User: An arginine in a target loop sits between both chains of this antibody Fv. The target is a peptidoglycan binding-like domain-containing protein from the Pseudomonas syringae group.

Target: MLATNLPSVSWFQQQLARLGWSTPQTGELDTATRQVIAAFQMHYRPARFYGEPDTQSAAILQVLNHLK

Starting design: VH: EVQLVESGGGLVQPGGSLRLSCSASGFTFSDNYMHWVRQVPGKGLVWISFTSPFIGFTAYADSVRGRFIISRDNAKNTLYLEMNNLRGEDTAVYYCARETPYGSDWGQGTLVTVSS VL: DIQLTQSPDSLAVSLGERATINCKSSQSLLNLLLATIELNWYQQRPGQPPRLLIHWGSTRASGVPDRFSGSGFGTDFTLTITSLQAEDVAIYYCQQLGRYSDTFGQGTKLEIK

Structure prediction before any mutation:
């Protein structure tokens, strides 16, 4: 469980790219980044795909990148 | 400032129809899950429906599936609930609600009364 | 739809003390592969719309004091309020987050003893 501080948009962009989900590496929650986050969420946490960073999505990203 | 304002409630006979609207402001409407939730005065919350961002996926409580239709018009920042074949058990205050990963915003509700 | 049953239906707790509210689901809300929990907690003060307190099992929403905490997994979930304040008088609801439907528990009324 990773019920801690929310990582930055930059962190999300980097972790998604590492997993093969390319985003602009801007540090900004731009439309392209939102769409990739939503697609990631549709795949791994389909109950909600906000298209926004959240701590649960961060935890999932950490687990998946650790297993890679 | 986030604002959600419901309208369209009123008195309707059983078997009738009513369309609720929710005007939204203060956030990017198209980016959010939007919900209808109802509450009989003095009773608990009952979830009715949501629509998702991005692909517009819709979900319904079993009690309203096939009778109610949620929709949104992103150009007008407005959420709708078309209610058909209304029953006495549908009498409630209907809330429009925004869901974000860190919070929620709710309107003040609009009363729907289904009575002869 | 999943059924959520809260207990107790109501409770009275002294100021400064601890309140515990339970929520039981008819099906597991745990994603075992990713260790995620699909349950929220809401507070509804008299005459006000609901307010999100806890999302995804244990994460506090923005602006929620740390005296509120959520825990549990599987089918058994708990909302804990420590150092109870007068402003905490409200009805508390758990909510299941589903892909195809959501459900609220019936609510638990919290009063000051």
């Amino acid at each position: 469980m990773l019920a801690t501080n929310l990582p930055s948009v930059s962190w999300f962009q980097q972790q998604l790219a590492r997993l093969g989900w390319s985003t602009p590496q801007t540090g900004e929650l731009d439309t392209a980044t939102r769409q990739v986050i939503a697609a990631f969420q549709m795949h791994y946490r389909p109950a909600r795909f906000y298209g926004e960073p959240d701590t649960q999505s961060a935890a999932i990203l950490q687990v998946l990148n650790h297993l890679k | 400032e986030v604002q959600l304002v419901e309208s369209g409630g009123g008195l309707v006979q059983p078997g009738g129809s009513l369309r609720l609207s929710c005007s939204a402001s203060g956030f990017t409407f198209s980016d959010n899950y939007m919900h209808w939730v109802r509450q009989v005065p003095g009773k608990g919350l009952v979830w009715i429906s949501f629509t998702s961002p991005f692909i517009g996926f819709t979900a319904y409580a079993d009690s309203v599936r096939g009778r109610f239709i949620i929709s949104r018009d992103n150009a007008k920042n407005t959420l709708y609930l078309e209610m058909n074949n209304l029953r006495g058990e549908d009498t409630a205050v209907y809330y429009c609600a925004r869901e974000t990963p860190y919070g929620s915003d709710w309107g003040q509700g609009t009363l729907v009364t289904v009575s002869s | 739809d999943i059924q959520l049953t809260q207990s107790p239906d109501s409770l009275a707790v002294s100021l400064g003390e601890r309140a515990t509210i339970n929520c039981k689901s008819s099906q597991s809300l745990l994603n075992l592969l990713l260790a995620t929990i699909e349950l929220n907690w809401y507070q509804q003060r008299p005459g006000q719309p609901p307010r999100l307190l806890i999302h995804w099992g244990s994460t506090r929403a923005s602006g929620v004091p740390d005296r509120f905490s959520g825990s549990g997994f599987g089918t058994d979930f708990t909302l804990t309020i420590t150092s109870l304040q007068a402003e905490d008088v409200a009805i508390y609801y758990c909510q299941q987050l589903g892909r195809y439907s959501d459900t609220f528990g019936q609510g638990t009324k919290l009063e000051i003893k």

How is that arginine held?

Model: Target R48 forms salt bridges with heavy chain (HC) E99 and light chain (LC) D102. Residues without a chain label are the target's, and numbering is sequential along each chain. All structures and outcomes here are computed, with no experimental check.

User: The first round makes HC D31→R, HC F54→Y and LC L97→I. What happens?

Model: HC D31 forms a salt bridge with R34, HC F54 lies against R34, Q35, A38, Y50 and G51, and LC L97 touches R48. Predicted affinity is far lower, so the start remains the running best. No reliable pose emerges, though an arginine facing R34 may be repelled.

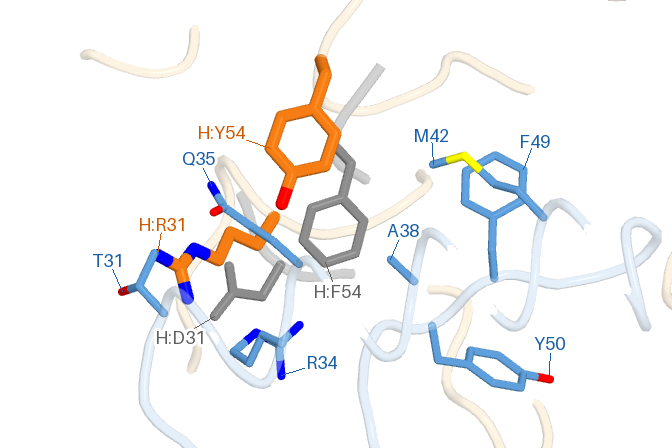
HC F54→Y and HC D31→R are overlaid on the earlier pose near R34 and A38, with old side chains gray, new ones orange and target residues blue. Each close-up shows one of several predicted models, with close polar atoms joined by dashes; a bond that most other predictions lack is treated as absent in the text.

User: What about HC D31→S, HC F54→S and LC W56→E?

Model: Both HC residues touch R34, while LC W56 covers R45, R48, Y50 and Q56. This is predicted to weaken binding greatly. The pose is uncertain, but losing two aromatic rings probably costs packing.

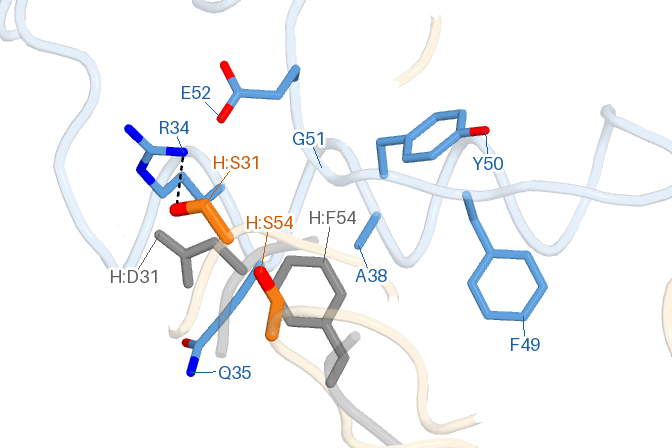
HC F54→S and HC D31→S appear near R34, Q35 and A38.

User: And HC F54→L with LC L34→F?

Model: HC F54 rests on the helix carrying A38, and LC L34 on Y44 and I60. The pair is computed to be very unfavorable. Without a dependable pose, neither change can be singled out, although both keep hydrophobic character.

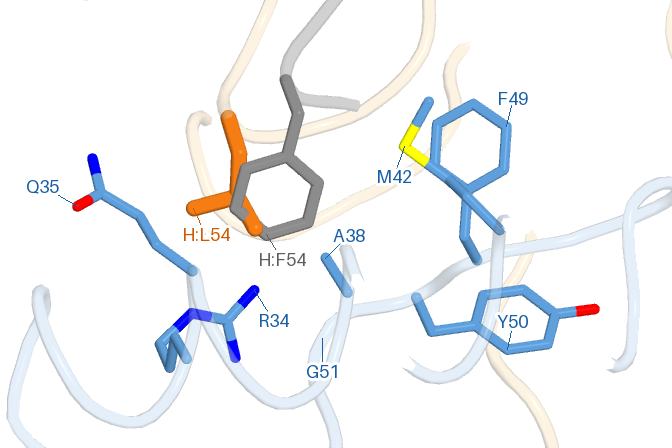
HC F54→L is shown beside A38, Y50 and G51.

User: How do HC D31→N, HC N32→Y and HC P101→A fare?

Model: HC D31 pairs with R34, HC N32 grazes E52, and HC P101 touches Y50 and E52. The changes are predicted to strengthen binding, and all enter the running best. HC N31 touches R34 without the salt bridge, HC Y32 brushes R34 and E52, and HC Y102 trades D54 and T55 for E52. HC A101 adds a backbone hydrogen bond to E52, a plausible contributor, since alanine has the amide hydrogen that proline lacks.

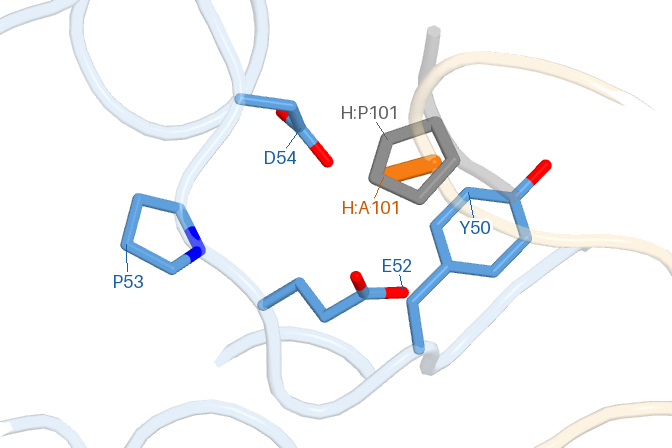
HC P101→A is shown with Y50 and E52.

User: What follows from HC Y32→S, HC S52→R and LC R99→S?

Model: HC Y32 is peripheral, HC S52 touches F49, and LC R99 touches P46. Predicted affinity is much lower, and the changes are dropped. HC R52 still meets F49 and LC S99 bonds to the P46 backbone, but HC S32 loses contact and HC A101 lets go of E52, which may contribute.

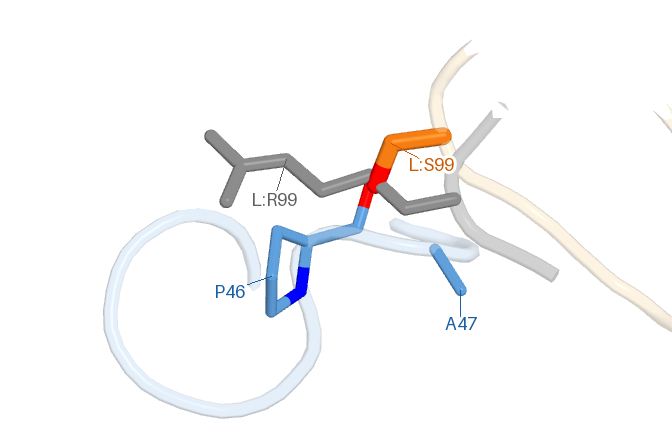
LC R99→S appears beside P46 and A47.

User: And HC F54→S, HC A101→P and HC Y102→G?

Model: HC F54 covers the helix, HC A101 bonds to E52, and HC Y102 touches L6, E52 and P53. This is expected to reduce affinity sharply. The serine and glycine make no lasting contact and proline forfeits the hydrogen bond, so several losses probably add up.

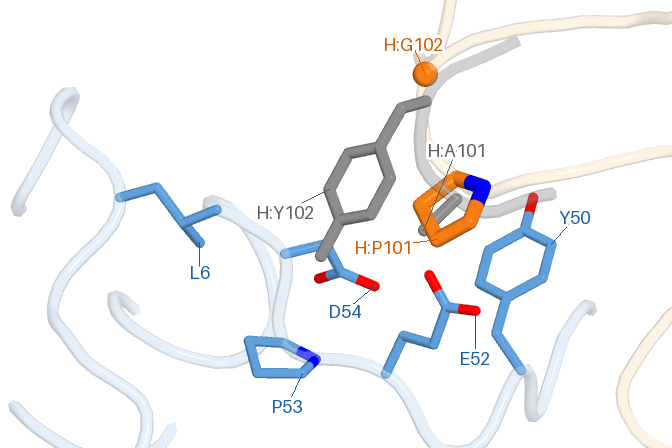
HC A101→P and HC Y102→G are drawn with L6, E52 and P53.

User: What about LC I37→L with LC L97→R?

Model: LC I37 grazes Q56, and LC L97 lies against R48. Predicted affinity is lower, so the running best stands. LC L37 still grazes Q56, while LC R97 touches R48 and hydrogen-bonds to Y50. HC Y102 and LC W56 shift toward D54, giving up other contacts, which may offset that bond.

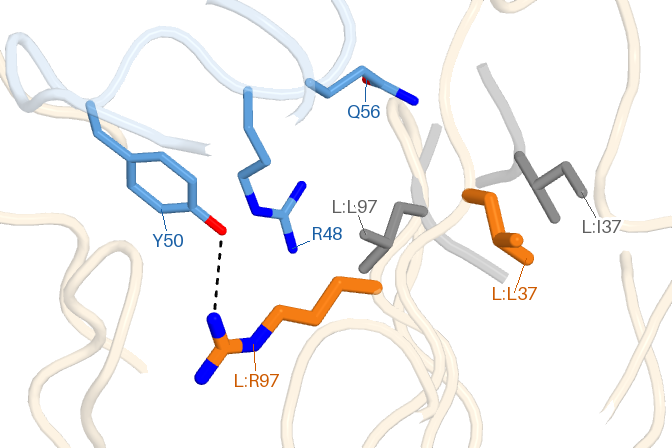
LC L97→R and LC I37→L appear with R48, Y50 and Q56.

User: How about HC S52→Y, HC Y102→H and LC I37→V?

Model: HC S52 touches F49, HC Y102 bonds to the P53 backbone, and LC I37 skims Q56. The set is computed to be strongly unfavorable. HC H102 keeps that bond, LC V37 loses contact, and HC Y52 still meets F49. HC F50 loses R48 and HC I55 loses M42, suggesting that the new tyrosine crowds its neighbors.

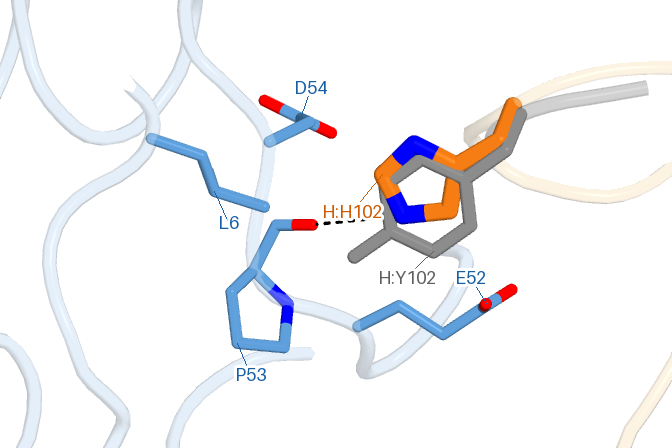
HC Y102→H is shown near P53 and D54.

User: And LC E38→D with LC L97→R?

Model: LC E38 brushes A47, and LC L97 contacts R48. The pair is predicted to weaken binding greatly. No trustworthy pose results, so contacts cannot explain it.

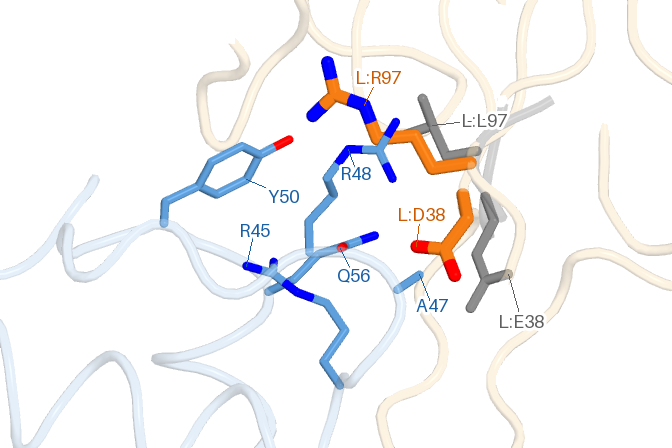
LC L97→R and LC E38→D are overlaid on the earlier pose near A47, R48 and Y50.

User: What do HC Y32→N, HC I55→R and LC L97→T do?

Model: HC Y32 skims R34 and E52, HC I55 sits on M42 and F49, and LC L97 meets R48. Predicted affinity is far lower. HC N32 loses contact, LC T97 keeps R48, and HC R55 keeps M42 while HC F57 takes over F49. A charge may suit this hydrophobic patch poorly.

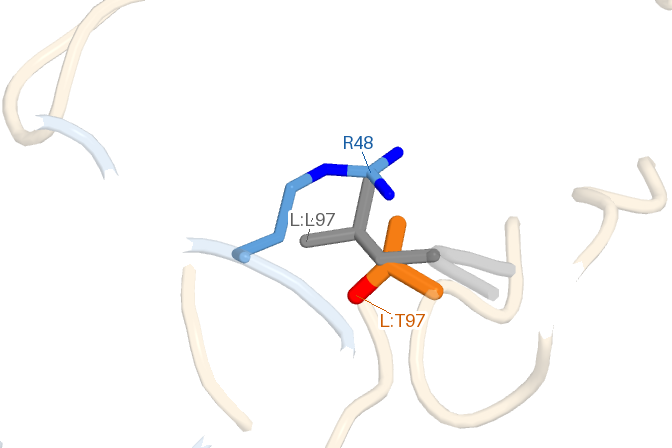
LC L97→T is drawn beside R48.

User: What about HC E99→W, LC W56→H and LC R99→M?

Model: HC E99 bonds to R48 and Y50, LC W56 lies against both, and LC R99 touches P46. This is expected to reduce affinity greatly. The pose is unresolved, but replacing a salt-bridge partner of R48 with a bulky ring is a likely cost.

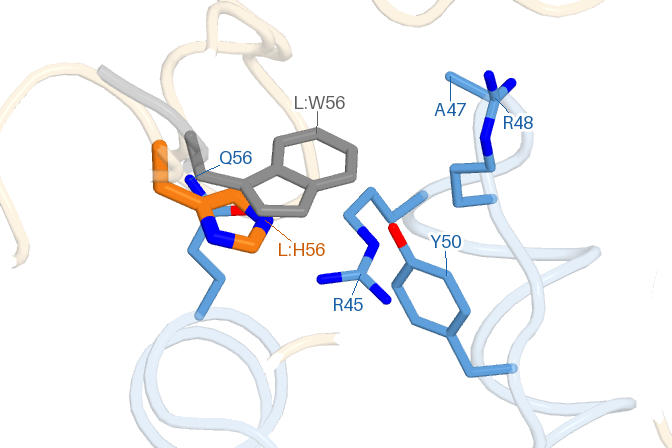
LC W56→H is overlaid on the earlier pose near R45, R48 and Y50.

User: And HC P53→A, HC T100→A and LC L34→G?

Model: HC P53 grazes F49, HC T100 grazes Y50 and E52, and LC L34 rests on I60. The round is computed to be very unfavorable. No clear pose emerges; these residues may help shape their loops.

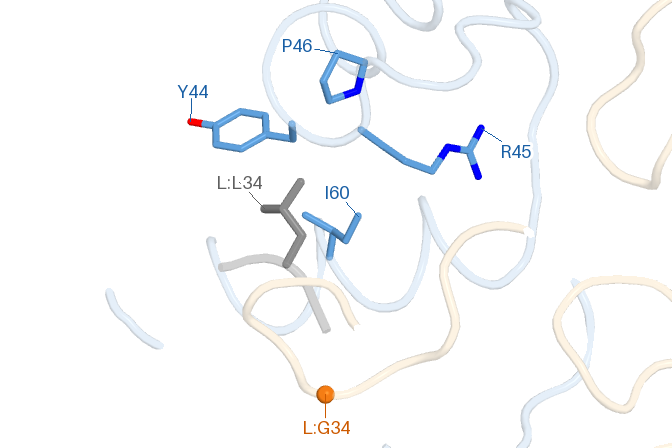
LC L34→G is overlaid on the earlier pose near Y44 and I60.

User: How do HC Y33→F, HC F54→Y and HC I55→V compare?

Model: HC Y33 bonds to the F49 backbone, HC F54 covers the helix, and HC I55 touches M42 and F49. Predicted affinity is lower than for the running best. HC V55 keeps both contacts, HC Y54 trades R34 and Q35 for a bond to the Y50 backbone, and HC F33 packs without its hydrogen bond. That missing hydroxyl may matter.

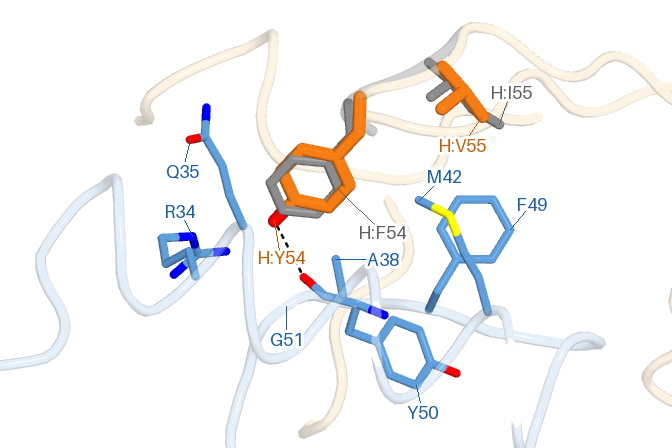
HC F54→Y and HC I55→V appear with A38, M42, F49 and Y50.

User: What about HC F54→S, LC I37→N and LC D102→L?

Model: HC F54 lies on the helix, LC I37 brushes Q56, and LC D102 pairs with R48. This is predicted to weaken binding severely. The pose is unreliable, though losing both a ring and a salt bridge could explain the drop.

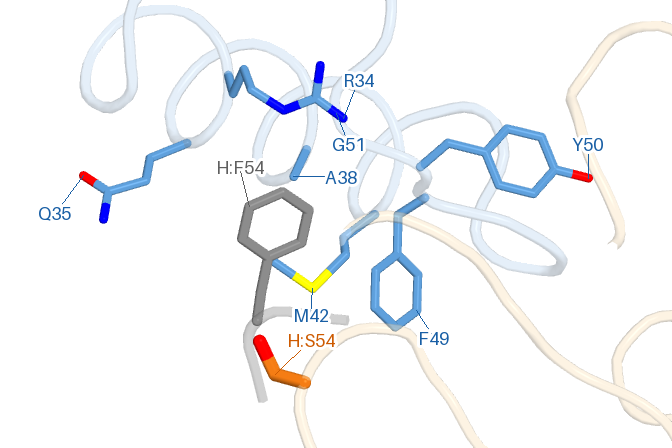
HC F54→S is shown near R34, Q35 and A38.

User: And HC Y102→H, HC G103→R and LC I37→L?

Model: HC Y102 touches L6, E52 and P53, HC G103 has no stable contact, and LC I37 grazes Q56. The set is expected to enhance affinity and joins the running best. HC H102 keeps the P53 backbone bond and meets D54, HC R103 makes no lasting contact, and LC L37 still grazes Q56. Positive charge might complement E52 and D54 from a distance, but the contacts leave the cause open.

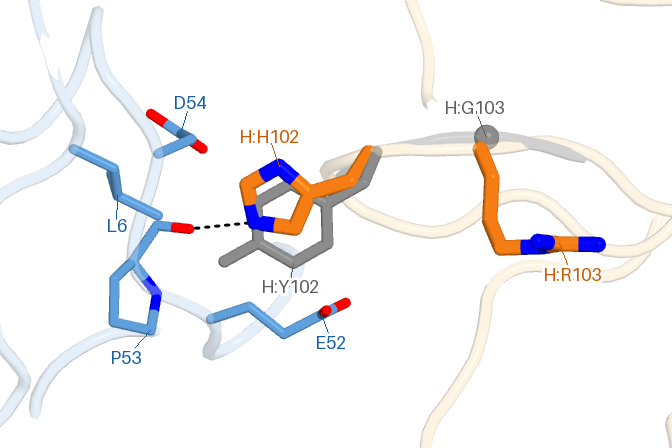
HC Y102→H and HC G103→R are drawn with E52, P53 and D54.

User: What happens with LC L30→G and LC L97→R?

Model: LC L30 has no persistent contact, and LC L97 touches R48. Predicted affinity is higher, and both changes are kept. LC G30 stays off the target, while LC R97 hydrogen-bonds to Y50 despite the like charge of nearby R48. LC W56 trades R45 for D54, LC R99 gains A47, HC F54 loses R34, and LC L34 loses I60. This arginine also appears in two unfavorable rounds, so its value probably depends on its surroundings, perhaps including the glycine.

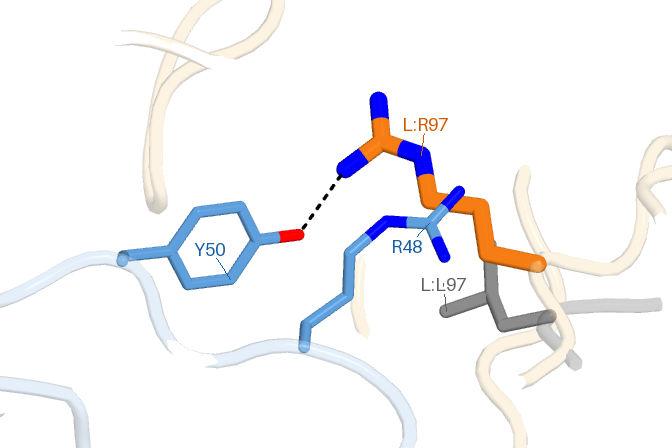
LC L97→R appears beside R48 and Y50.

User: Which design is best overall, and what does this target want?

Model: The best carries HC D31→N, HC N32→Y, HC P101→A, HC Y102→H, HC G103→R, LC L30→G, LC I37→L and LC L97→R. Its predicted affinity is far higher than the start's, and its interface is modelled with confidence.

Final design: VH: EVQLVESGGGLVQPGGSLRLSCSASGFTFSNYYMHWVRQVPGKGLVWISFTSPFIGFTAYADSVRGRFIISRDNAKNTLYLEMNNLRGEDTAVYYCARETAHRSDWGQGTLVTVSS VL: DIQLTQSPDSLAVSLGERATINCKSSQSLGNLLLATLELNWYQQRPGQPPRLLIHWGSTRASGVPDRFSGSGFGTDFTLTITSLQAEDVAIYYCQQRGRYSDTFGQGTKLEIK

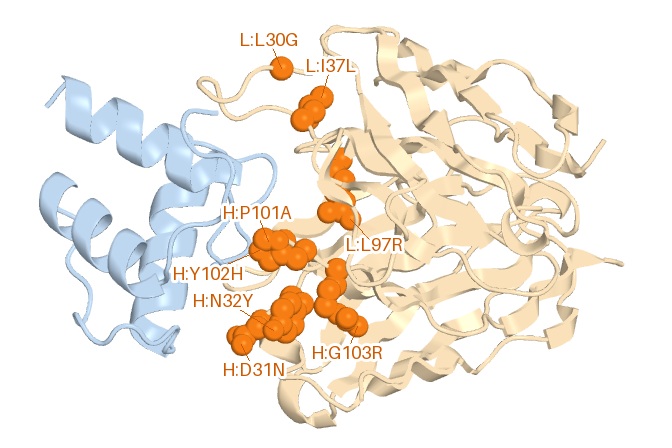
The whole complex shows the target in pale blue, the binder in pale orange and the changed side chains as orange spheres.

Because changes always come in groups, each position's preference is an inference. The predictions favor acids at HC E99 and LC D102 around R48, aromatic rings at HC Y33, HC F54 and LC W56, and small HC S52 with hydrophobic HC I55 against F49. They also favor a free backbone amide at HC A101 for E52 and a hydrogen-bonding ring at HC H102 for P53. LC R97 can reach Y50, but is favored in only one of the combinations tried. They argue against stripping those rings or acids, putting bulk or charge beside F49, and assuming that similar side chains are interchangeable.